Varying a nanobody against a bacterial HPr protein

The nanobody covered a mostly helical surface of its target, a bacterial HPr family phosphocarrier protein. One stretch of that surface offered small alanines among a histidine, an arginine and lysines. The other presented hydrophobic valine and leucine side chains alongside a serine, an aspartate and a threonine.

Target sequence: MEFRASFVINNKLGLHARPAAKLAKLACAYKAQVFLVRAGQMADAKSVLDILTLACPPGTNLEVVAKGPDAEEAIEAILKLVKEKFGEE

Starting nanobody: QWQLVESGGGLVQAGGSLRLSCTASGFTFRNAIAGWYRQTAGNEREWVALIDPDGRIAYADSVKGRFTISRDNAKNTVYLQMNSLKPEDTAVYYCTAIGRVGPDDWADYWGQGTPVTVSS

Structure prediction before any mutation:
């Protein structure tokens, strides 16, 4: 069973190294597979390298897709992190 | 004190080749994602090629098949071999390393940049 949600990157510097690392660390706490999707490009949300290749400036629309036993929880946690702007401005 | 020192940039004719080098000191290079970004006048810095500690590599679509990234952890160095250069590759090339600096903290390190000019 998979769960999906959409969000917008709204922190000042976009999805650069530090937010990417925070997102990957959070995703790694879950058993589910977690992916970010930008305009058809899919990235493993547990990989800092993959996240960086999405090249997401502020204002980018993203989808998160999670598959696995704790997929809904993973999505909820990721949406909260995004809402908190990765602890940035 | 950490450093990233780039070398190998310069002026080259279209179709030519350059090899960029970037040597790191003052941090644990082998555990970092290393790579190259570039910036053209009036534009944001964009990623070109990245290599992670496990040897996974990513290239921007505009350079696939022409550029090759590699790393030598014993020398704390990342390389970019740039072949079949085009005028569109003209930019300042920045070496970067992205690594863990604490349990919950990451830093990105940047070189000063090395200009590459590709003339027709």
């Amino acid at each position: 069973m998979e769960f999906r949600a959409s969000f917008v990157i709204n922190n000042k510097l976009g999805l650069h190294a530090r937010p990417a690392a925070k997102l990957a660390k959070l995703a790694c706490a879950y058993k589910a597979q977690v992916f970010l999707v930008r305009a058809g490009q899919m990235a493993d949300a547990k990989s800092v390298l993959d996240i960086l290749t999405l090249a997401c400036p502020p204002g980018t629309n993203l989808e998160v897709v999670a598959k696995g036993p704790d997929a809904e929880e993973a999505i909820e946690a990721i949406l909260k992190l995004v809402k908190e702007k990765f602890g940035e401005e | 004190q950490w450093q990233l020192v780039e070398s190998g940039g310069g002026l080259v004719q279209a179709g030519g080749s350059l090899r960029l080098s970037c040597t790191a000191s003052g941090f644990t290079f082998r555990n970092a994602i290393a790579g190259w970004y570039r910036q053209t006048a009036g534009n944001e810095r964009e990623w070109v090629a990245l290599i992670d500690p496990d040897g996974r590599i990513a290239y921007a679509d505009s350079v696939k098949g022409r550029f090759t990234i590699s790393r030598d952890n014993a020398k704390n160095t990342v390389y970019l071999q740039m072949n079949s250069l085009k005028p569109e590759d003209t930019a300042v090339y920045y070496c970067t390393a992205i690594g863990r600096v604490g349990p919950d903290d990451w830093a990105d390190y940047w070189g000063q940049g090395t200009p590459v000019t590709v003339s027709s």

Residues are numbered sequentially along each chain, without an antibody numbering scheme, and belong to the nanobody unless marked as the target's. At the start, Ile33 in CDR1 rested on target Val48, while Leu50, Asp52 and Arg56 in CDR2 gathered around target Leu49, and framework Trp47 met target Thr53. CDR3 lay along the helix bearing target Ala17, Arg18, Ala21 and Lys25.

Every structure and binding effect here was computed rather than measured. Each round mutated the best design so far, called the incumbent, and was judged against it.

In round 1, with Ala58Gly, predicted binding got worse. Ala58 in CDR2 had grazed target Leu49 and Thr53, and glycine kept only the faint contact with the threonine. Trp47 gained contact with target Ala55, but losing a methyl group and loosening the backbone may have cost more. The starting design remained the incumbent.

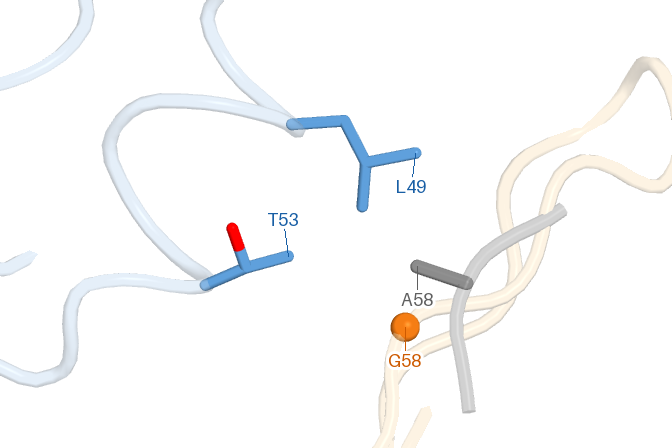
Ala58Gly, with the old side chain in gray, the new residue in orange and target Leu49 and Thr53 in blue. Here and below, any dashes link polar atoms that lie close in one sampled model; the text goes by what most predictions agree on, which may be fewer bonds.

According to the structural model, Ile33Val with Arg56Ile in round 2 greatly decreased binding. Ile33 had leaned on target Val48 and Arg56 on target Leu49. The variant could not be placed reliably on the target, so there were no new contacts to read, and neither shortened side chain could be singled out. Both mutations were dropped.

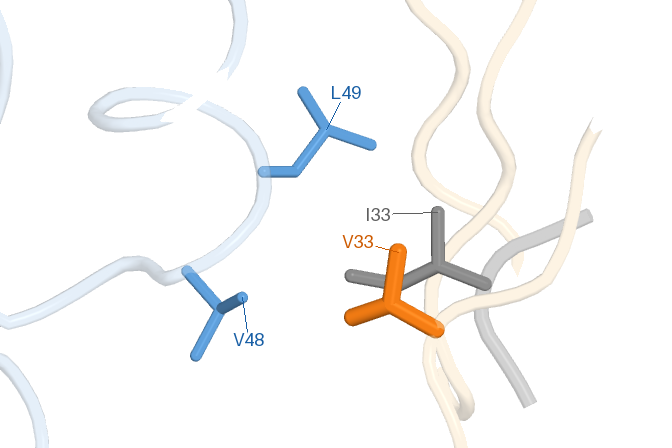
Ile33Val beside target Val48 and Leu49.

Once Asp108Glu went ahead in round 3, the incumbent was outperformed as a predicted binder. Asp108 in CDR3 had simply rested against target Ala17. Glutamate kept that contact and added hydrogen bonds to target His16 and the backbone of target Ala17. Its extra methylene probably brought the carboxylate within reach of these partners, outweighing the loss of the salt bridge between Asp105 and target Arg18. Glu108 was carried forward.

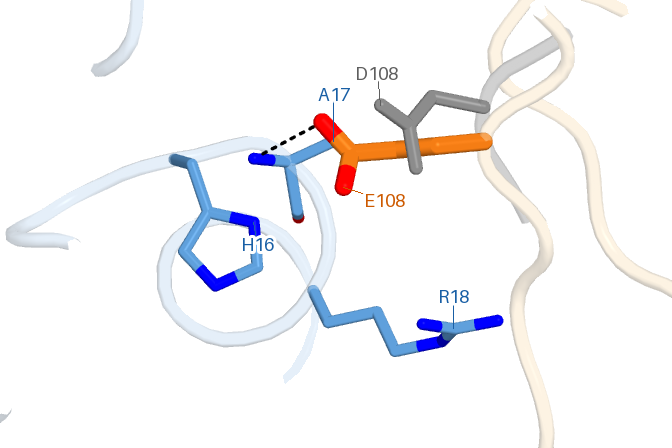
Asp108Glu beside target His16, Ala17 and Arg18.

Carrying Ile33Phe and Asp104Gln, the modelled complex of round 4 appeared far less stable than the incumbent. Ile33 had been touching target Val48 and Leu49, and Asp104 in CDR3 had formed a salt bridge with target Lys25. No dependable binding geometry emerged. The bulkier ring, the missing negative charge or both could have been responsible, and neither change was kept.

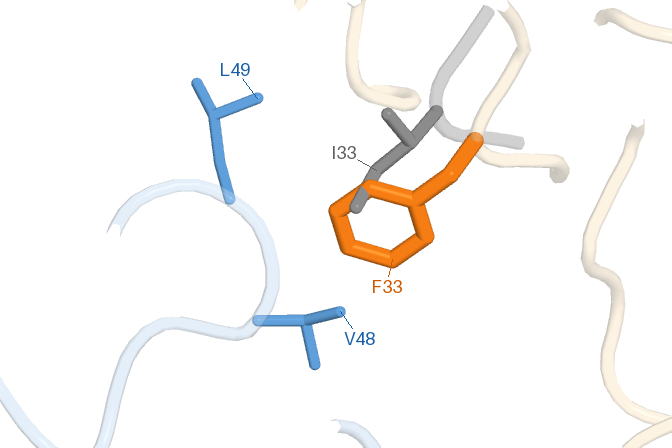
Ile33Phe beside target Val48 and Leu49.

When it came to Asp104Leu and Glu108Arg in round 5, predicted binding got much worse. The pair removed the carboxylates that had engaged target Lys25 and His16, and the variant's position on the target was uncertain. Making CDR3 more positive plausibly suited this already basic helix poorly. The incumbent stayed.

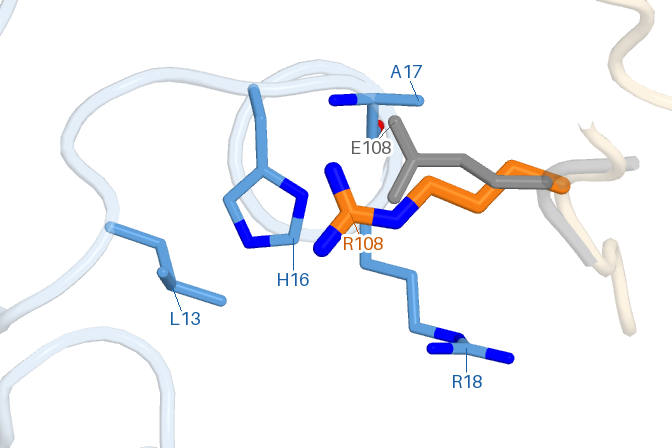
Glu108Arg, with the variant laid onto the earlier design's pose, near target Leu13, His16, Ala17 and Arg18.

By the model's account, Ile98Leu in round 6 left binding essentially unaffected. Either side chain at this CDR3 position sat against target Ala17, as might be expected of isomers of similar size and hydrophobicity. Ile33 lost its contact with target Leu49 at little apparent cost. The incumbent kept Ile98.

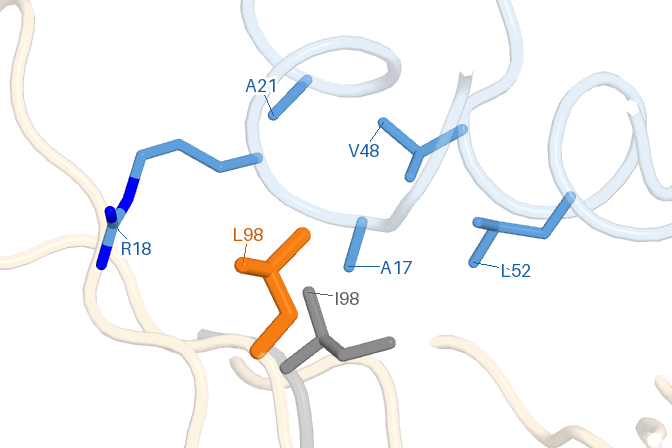
Ile98Leu among target Ala17, Arg18, Ala21, Val48 and Leu52.

After Arg56His and Glu108His went ahead in round 7, the incumbent remained by far the better predicted binder. In the incumbent, Arg56 hydrogen bonded to target Ser47, lay against target Leu49 and formed a salt bridge with target Asp50, while Glu108 held target His16 and Ala17. The variant had no trustworthy placement. Histidine, shorter than arginine and mostly neutral, probably stood in poorly for one or both charged residues.

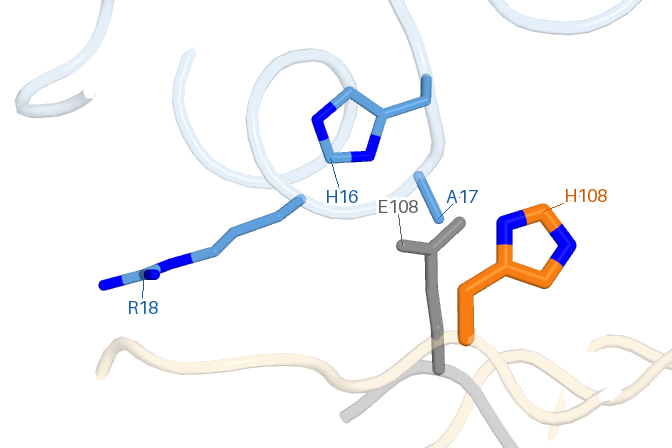
Glu108His beside target His16, Ala17 and Arg18.

With Glu108Leu alone, the computed complex of round 8 looked much less stable than the incumbent. Leucine's side chain could not supply glutamate's hydrogen bonds to target His16 and the backbone of target Ala17, and the model settled on no convincing arrangement. Because nothing else was mutated, this round suggested that the site needed the polar tip of glutamate more than hydrophobic bulk. Glu108 stayed.

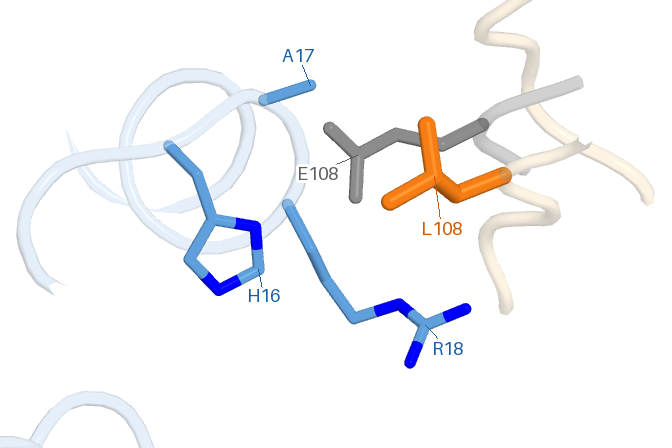
Glu108Leu beside target His16, Ala17 and Arg18.

As for Trp106Lys with Glu108His in round 9, predicted binding fell sharply. Trp106 in CDR3 had covered target Ala21 and hydrogen bonded through its own backbone to target Arg18. The variant's contacts could not be established. Besides giving up the Glu108 carboxylate, it traded a broad ring for a positive charge near a basic surface, and either could have hurt. It was discarded.

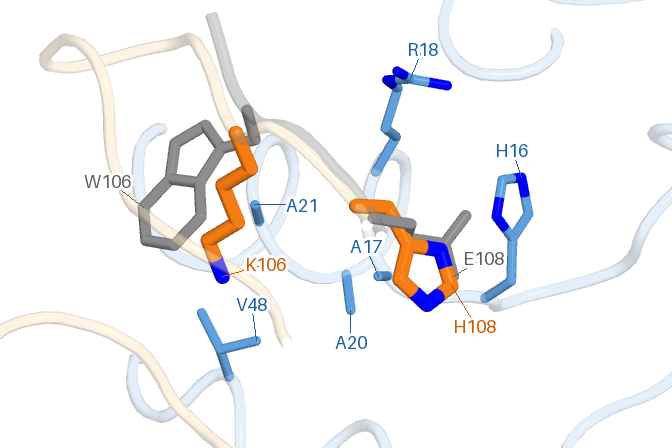
Trp106Lys and Glu108His, with the variant laid onto the earlier design's pose, near target His16, Ala17, Arg18 and Ala21.

The structural model indicated that Ile33Phe with Ile98Ala in round 10 decreased binding. Phe33 kept target Leu49 but exchanged target Val48 for target Leu52, while the small Ala98 only brushed target Ala17. In CDR2, Leu50 came away from target Leu52, and Asp52 from target Leu49. Adding bulk at one position and removing it at another apparently disturbed the hydrophobic fit, and the incumbent stood.

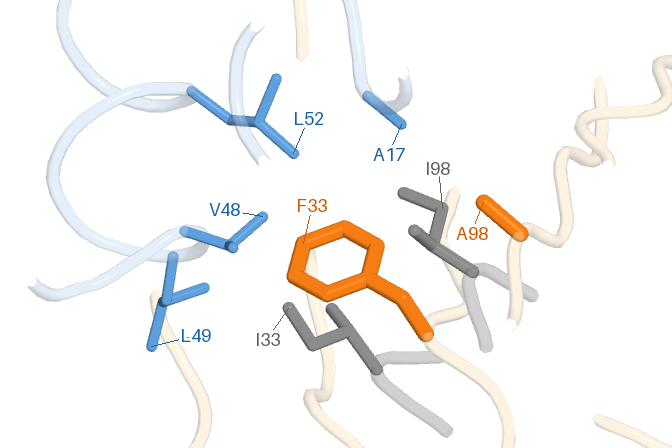
Ile33Phe and Ile98Ala with target Ala17, Val48, Leu49 and Leu52.

When Ile98Phe and Arg100Gln went ahead in round 11, the incumbent was surpassed in predicted binding. Phe98 kept the contact with target Ala17 and also reached target Leu52. Arg100 in CDR3 had held a positive charge close to target Lys25, whereas Gln100 made no lasting contact. Glu108 also gained a hydrogen bond to the backbone of target Arg18. Fuller packing, relief of repulsion or both may have helped, and the pair was carried forward.

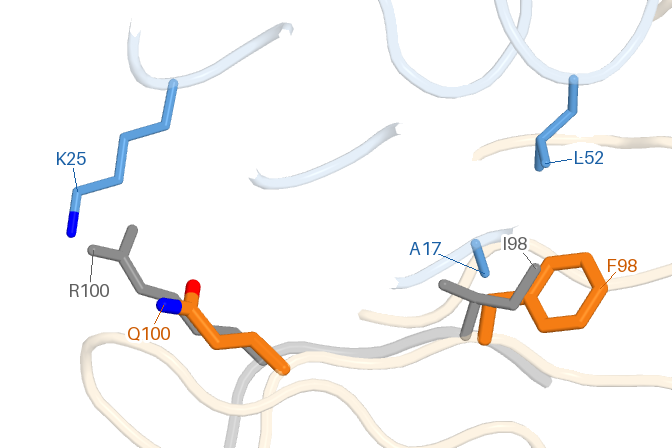
Ile98Phe and Arg100Gln with target Ala17, Lys25 and Leu52.

Bearing Ile33Thr and Asp52Tyr, the modelled complex of round 12 appeared far less stable than the new incumbent. Ile33 had contacted target Val48 and Leu49, with Asp52 also against that leucine. No reliable structure of the complex resulted. Threonine may have been too small and polar for the hydrophobic patch, or tyrosine too large for its place. Neither was retained.

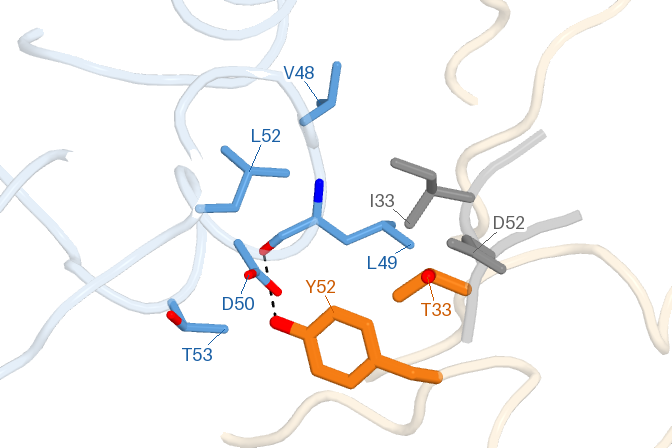
Ile33Thr and Asp52Tyr with target Val48, Leu49, Asp50, Leu52 and Thr53.

When it came to Ile33Leu and Phe98Leu in round 13, predicted binding got better. Leu33 added target Leu52 to its contacts with target Val48 and Leu49, while Leu98 let go of target Leu52 and kept target Ala17. Elsewhere, Ala58 settled against target Leu49 and Trp106 against target Lys22 and Lys25, although Glu108 lost some packing against target His16. The leucines may have shared the hydrophobic surface more comfortably, but their effects were not separated. Both entered the incumbent.

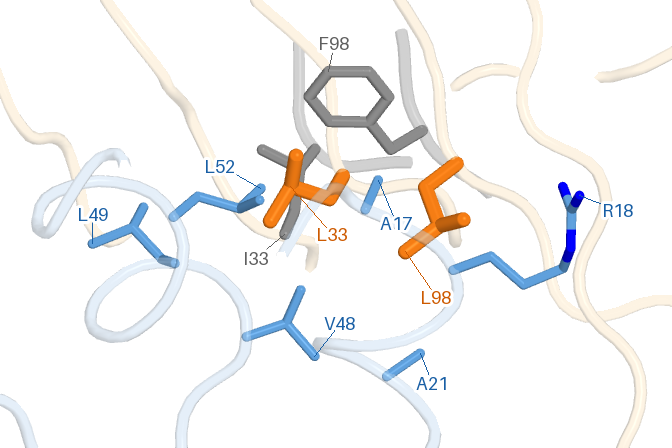
Ile33Leu and Phe98Leu with target Ala17, Val48, Leu49 and Leu52.

According to the model, Leu50Phe with Arg56Lys in round 14 reduced binding. Phe50 touched target Leu49 and Leu52 just as leucine had. Lys56 lay against target Leu49 but lacked arginine's hydrogen bond to target Ser47 and salt bridge with target Asp50, so keeping the charge did not keep the interactions. Trp47 also lost its hydrogen bond to the backbone of target Thr53. These polar losses were a likely cause, and the pair was dropped.

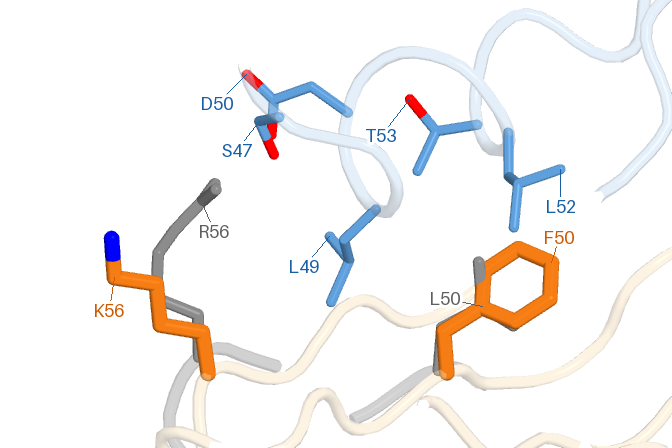
Leu50Phe and Arg56Lys with target Ser47, Leu49, Asp50, Leu52 and Thr53.

With Leu33Ile and Ala34Leu in place for round 15, the incumbent was predicted to be much the better binder. Ile33 held only target Val48, giving up target Leu49 and Leu52. Neither alanine nor leucine at neighbouring position 34 made steady contact with the target. Since earlier incumbents had tolerated Ile33, the contacts did not fully explain so large a drop, and Leu34 might have disturbed the nanobody's own packing. The incumbent was unchanged.

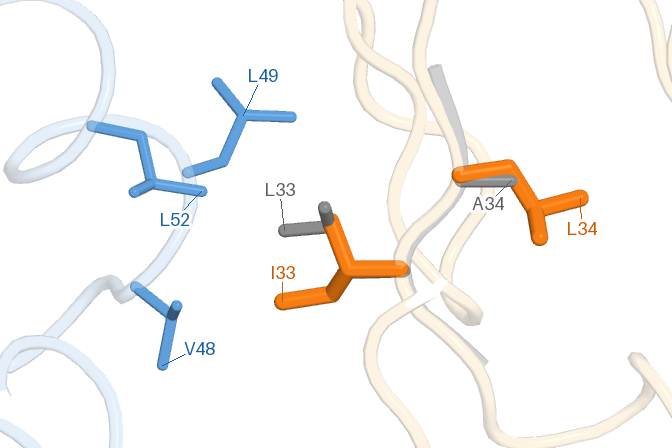
Leu33Ile and Ala34Leu with target Val48, Leu49 and Leu52.

Carrying Trp106Tyr and Glu108Met, the computed complex of round 16 seemed far less stable than the incumbent. The smaller tyrosine ring kept target Ala21 but lost target Lys22 and Lys25. Methionine still touched target Ala17, without the hydrogen bonds to target His16 and the backbone of target Arg18. Either loss could have loosened CDR3's hold on the helix, and both mutations were rejected.

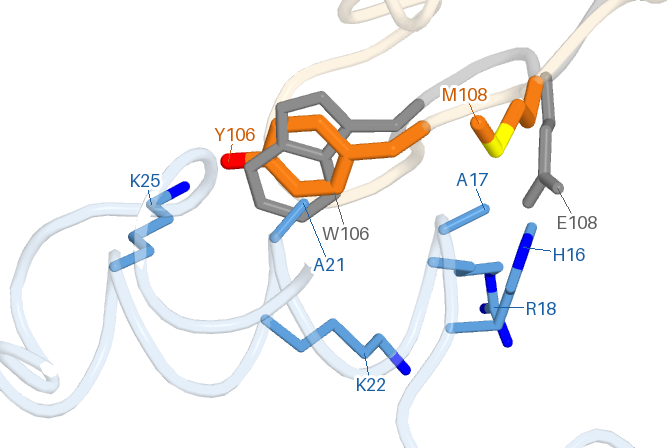
Trp106Tyr and Glu108Met with target His16, Ala17, Arg18, Ala21, Lys22 and Lys25.

For Leu98Ile with Glu108Asp in round 17, predicted binding got far worse. Both restored starting residues still touched target Ala17, but aspartate made neither of glutamate's hydrogen bonds, to target His16 or the backbone of target Arg18. Isoleucine and leucine had been about equivalent in round 6, so the shorter acid was the likelier cause. The incumbent held.

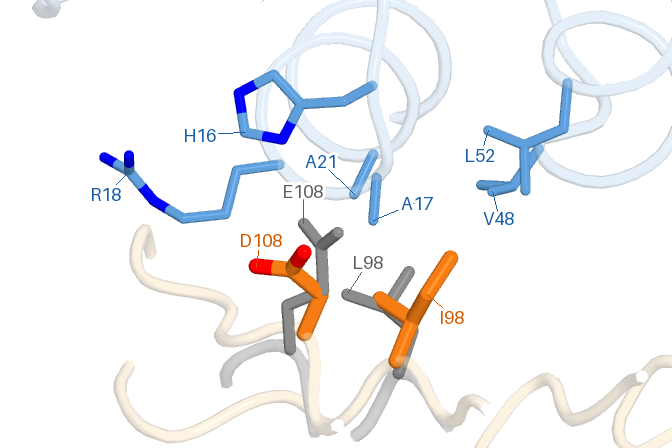
Leu98Ile and Glu108Asp with target His16, Ala17, Arg18, Ala21, Val48 and Leu52.

In the structural model, Leu50Tyr with Leu98Val in round 18 greatly decreased binding. Val98 preserved the contact with target Ala17, whereas Tyr50 kept target Leu52 but lost target Leu49. Ala58 also left target Leu49, and Trp47 lost its hydrogen bond to the backbone of target Thr53. That bond had also vanished in the Phe50 variant, hinting that a ring here displaced its neighbours, though neither ring was tested alone. The pair was not kept.

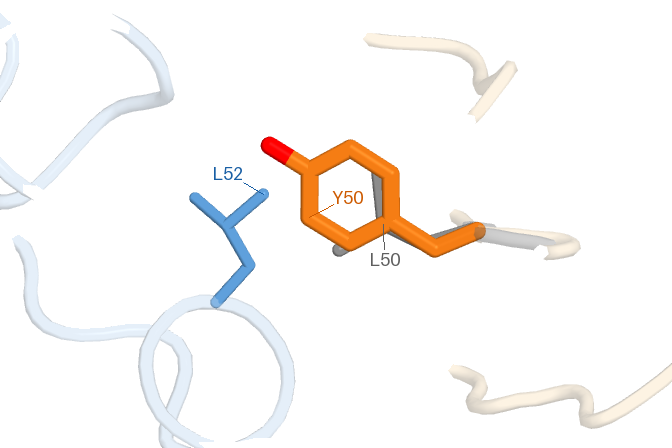
Leu50Tyr beside target Leu52, with the old binder laid onto the new pose.

The best design overall was the incumbent from round 13. It differed from the start by Ile33Leu, Ile98Leu, Arg100Gln and Asp108Glu, was predicted to bind far better, and had a confidently modelled interface.

Final nanobody: QWQLVESGGGLVQAGGSLRLSCTASGFTFRNALAGWYRQTAGNEREWVALIDPDGRIAYADSVKGRFTISRDNAKNTVYLQMNSLKPEDTAVYYCTALGQVGPDDWAEYWGQGTPVTVSS

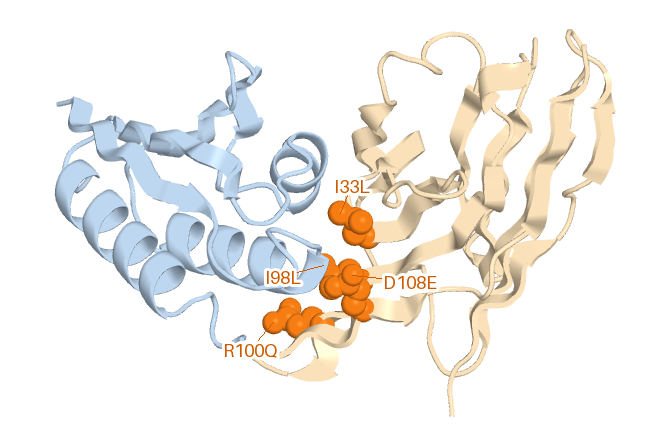
The whole final complex, with the target in pale blue, the nanobody in pale orange and the side chains that differ from the start as orange spheres.

Along the target's basic helix, the predictions favored glutamate at nanobody position 108, long enough to hydrogen bond to target His16 and the nearby backbone. This was the best-supported preference, since aspartate and leucine each did worse with nothing else changed. The best design also had Trp106 spread across target Ala21, Lys22 and Lys25, Asp104 paired with target Lys25, and a neutral residue at 100, although those positions were varied only in pairs. Position 98 accommodated a sizeable hydrophobic side chain against target Ala17.

On the hydrophobic patch of target Val48, Leu49 and Leu52, the predictions favored leucines at nanobody positions 33 and 50, and alanine over glycine at 58. Around them, Asp52 rested on target Leu49, Arg56 engaged target Ser47 and Asp50, and Trp47 held target Thr53. With the caution that paired mutations shared the blame, the changes to avoid were aromatic rings at 33, 50 or 52, bulk at 34, replacement of Arg56 or Trp106, and any that took the carboxylates from 104 and 108 or added positive charge opposite the basic helix.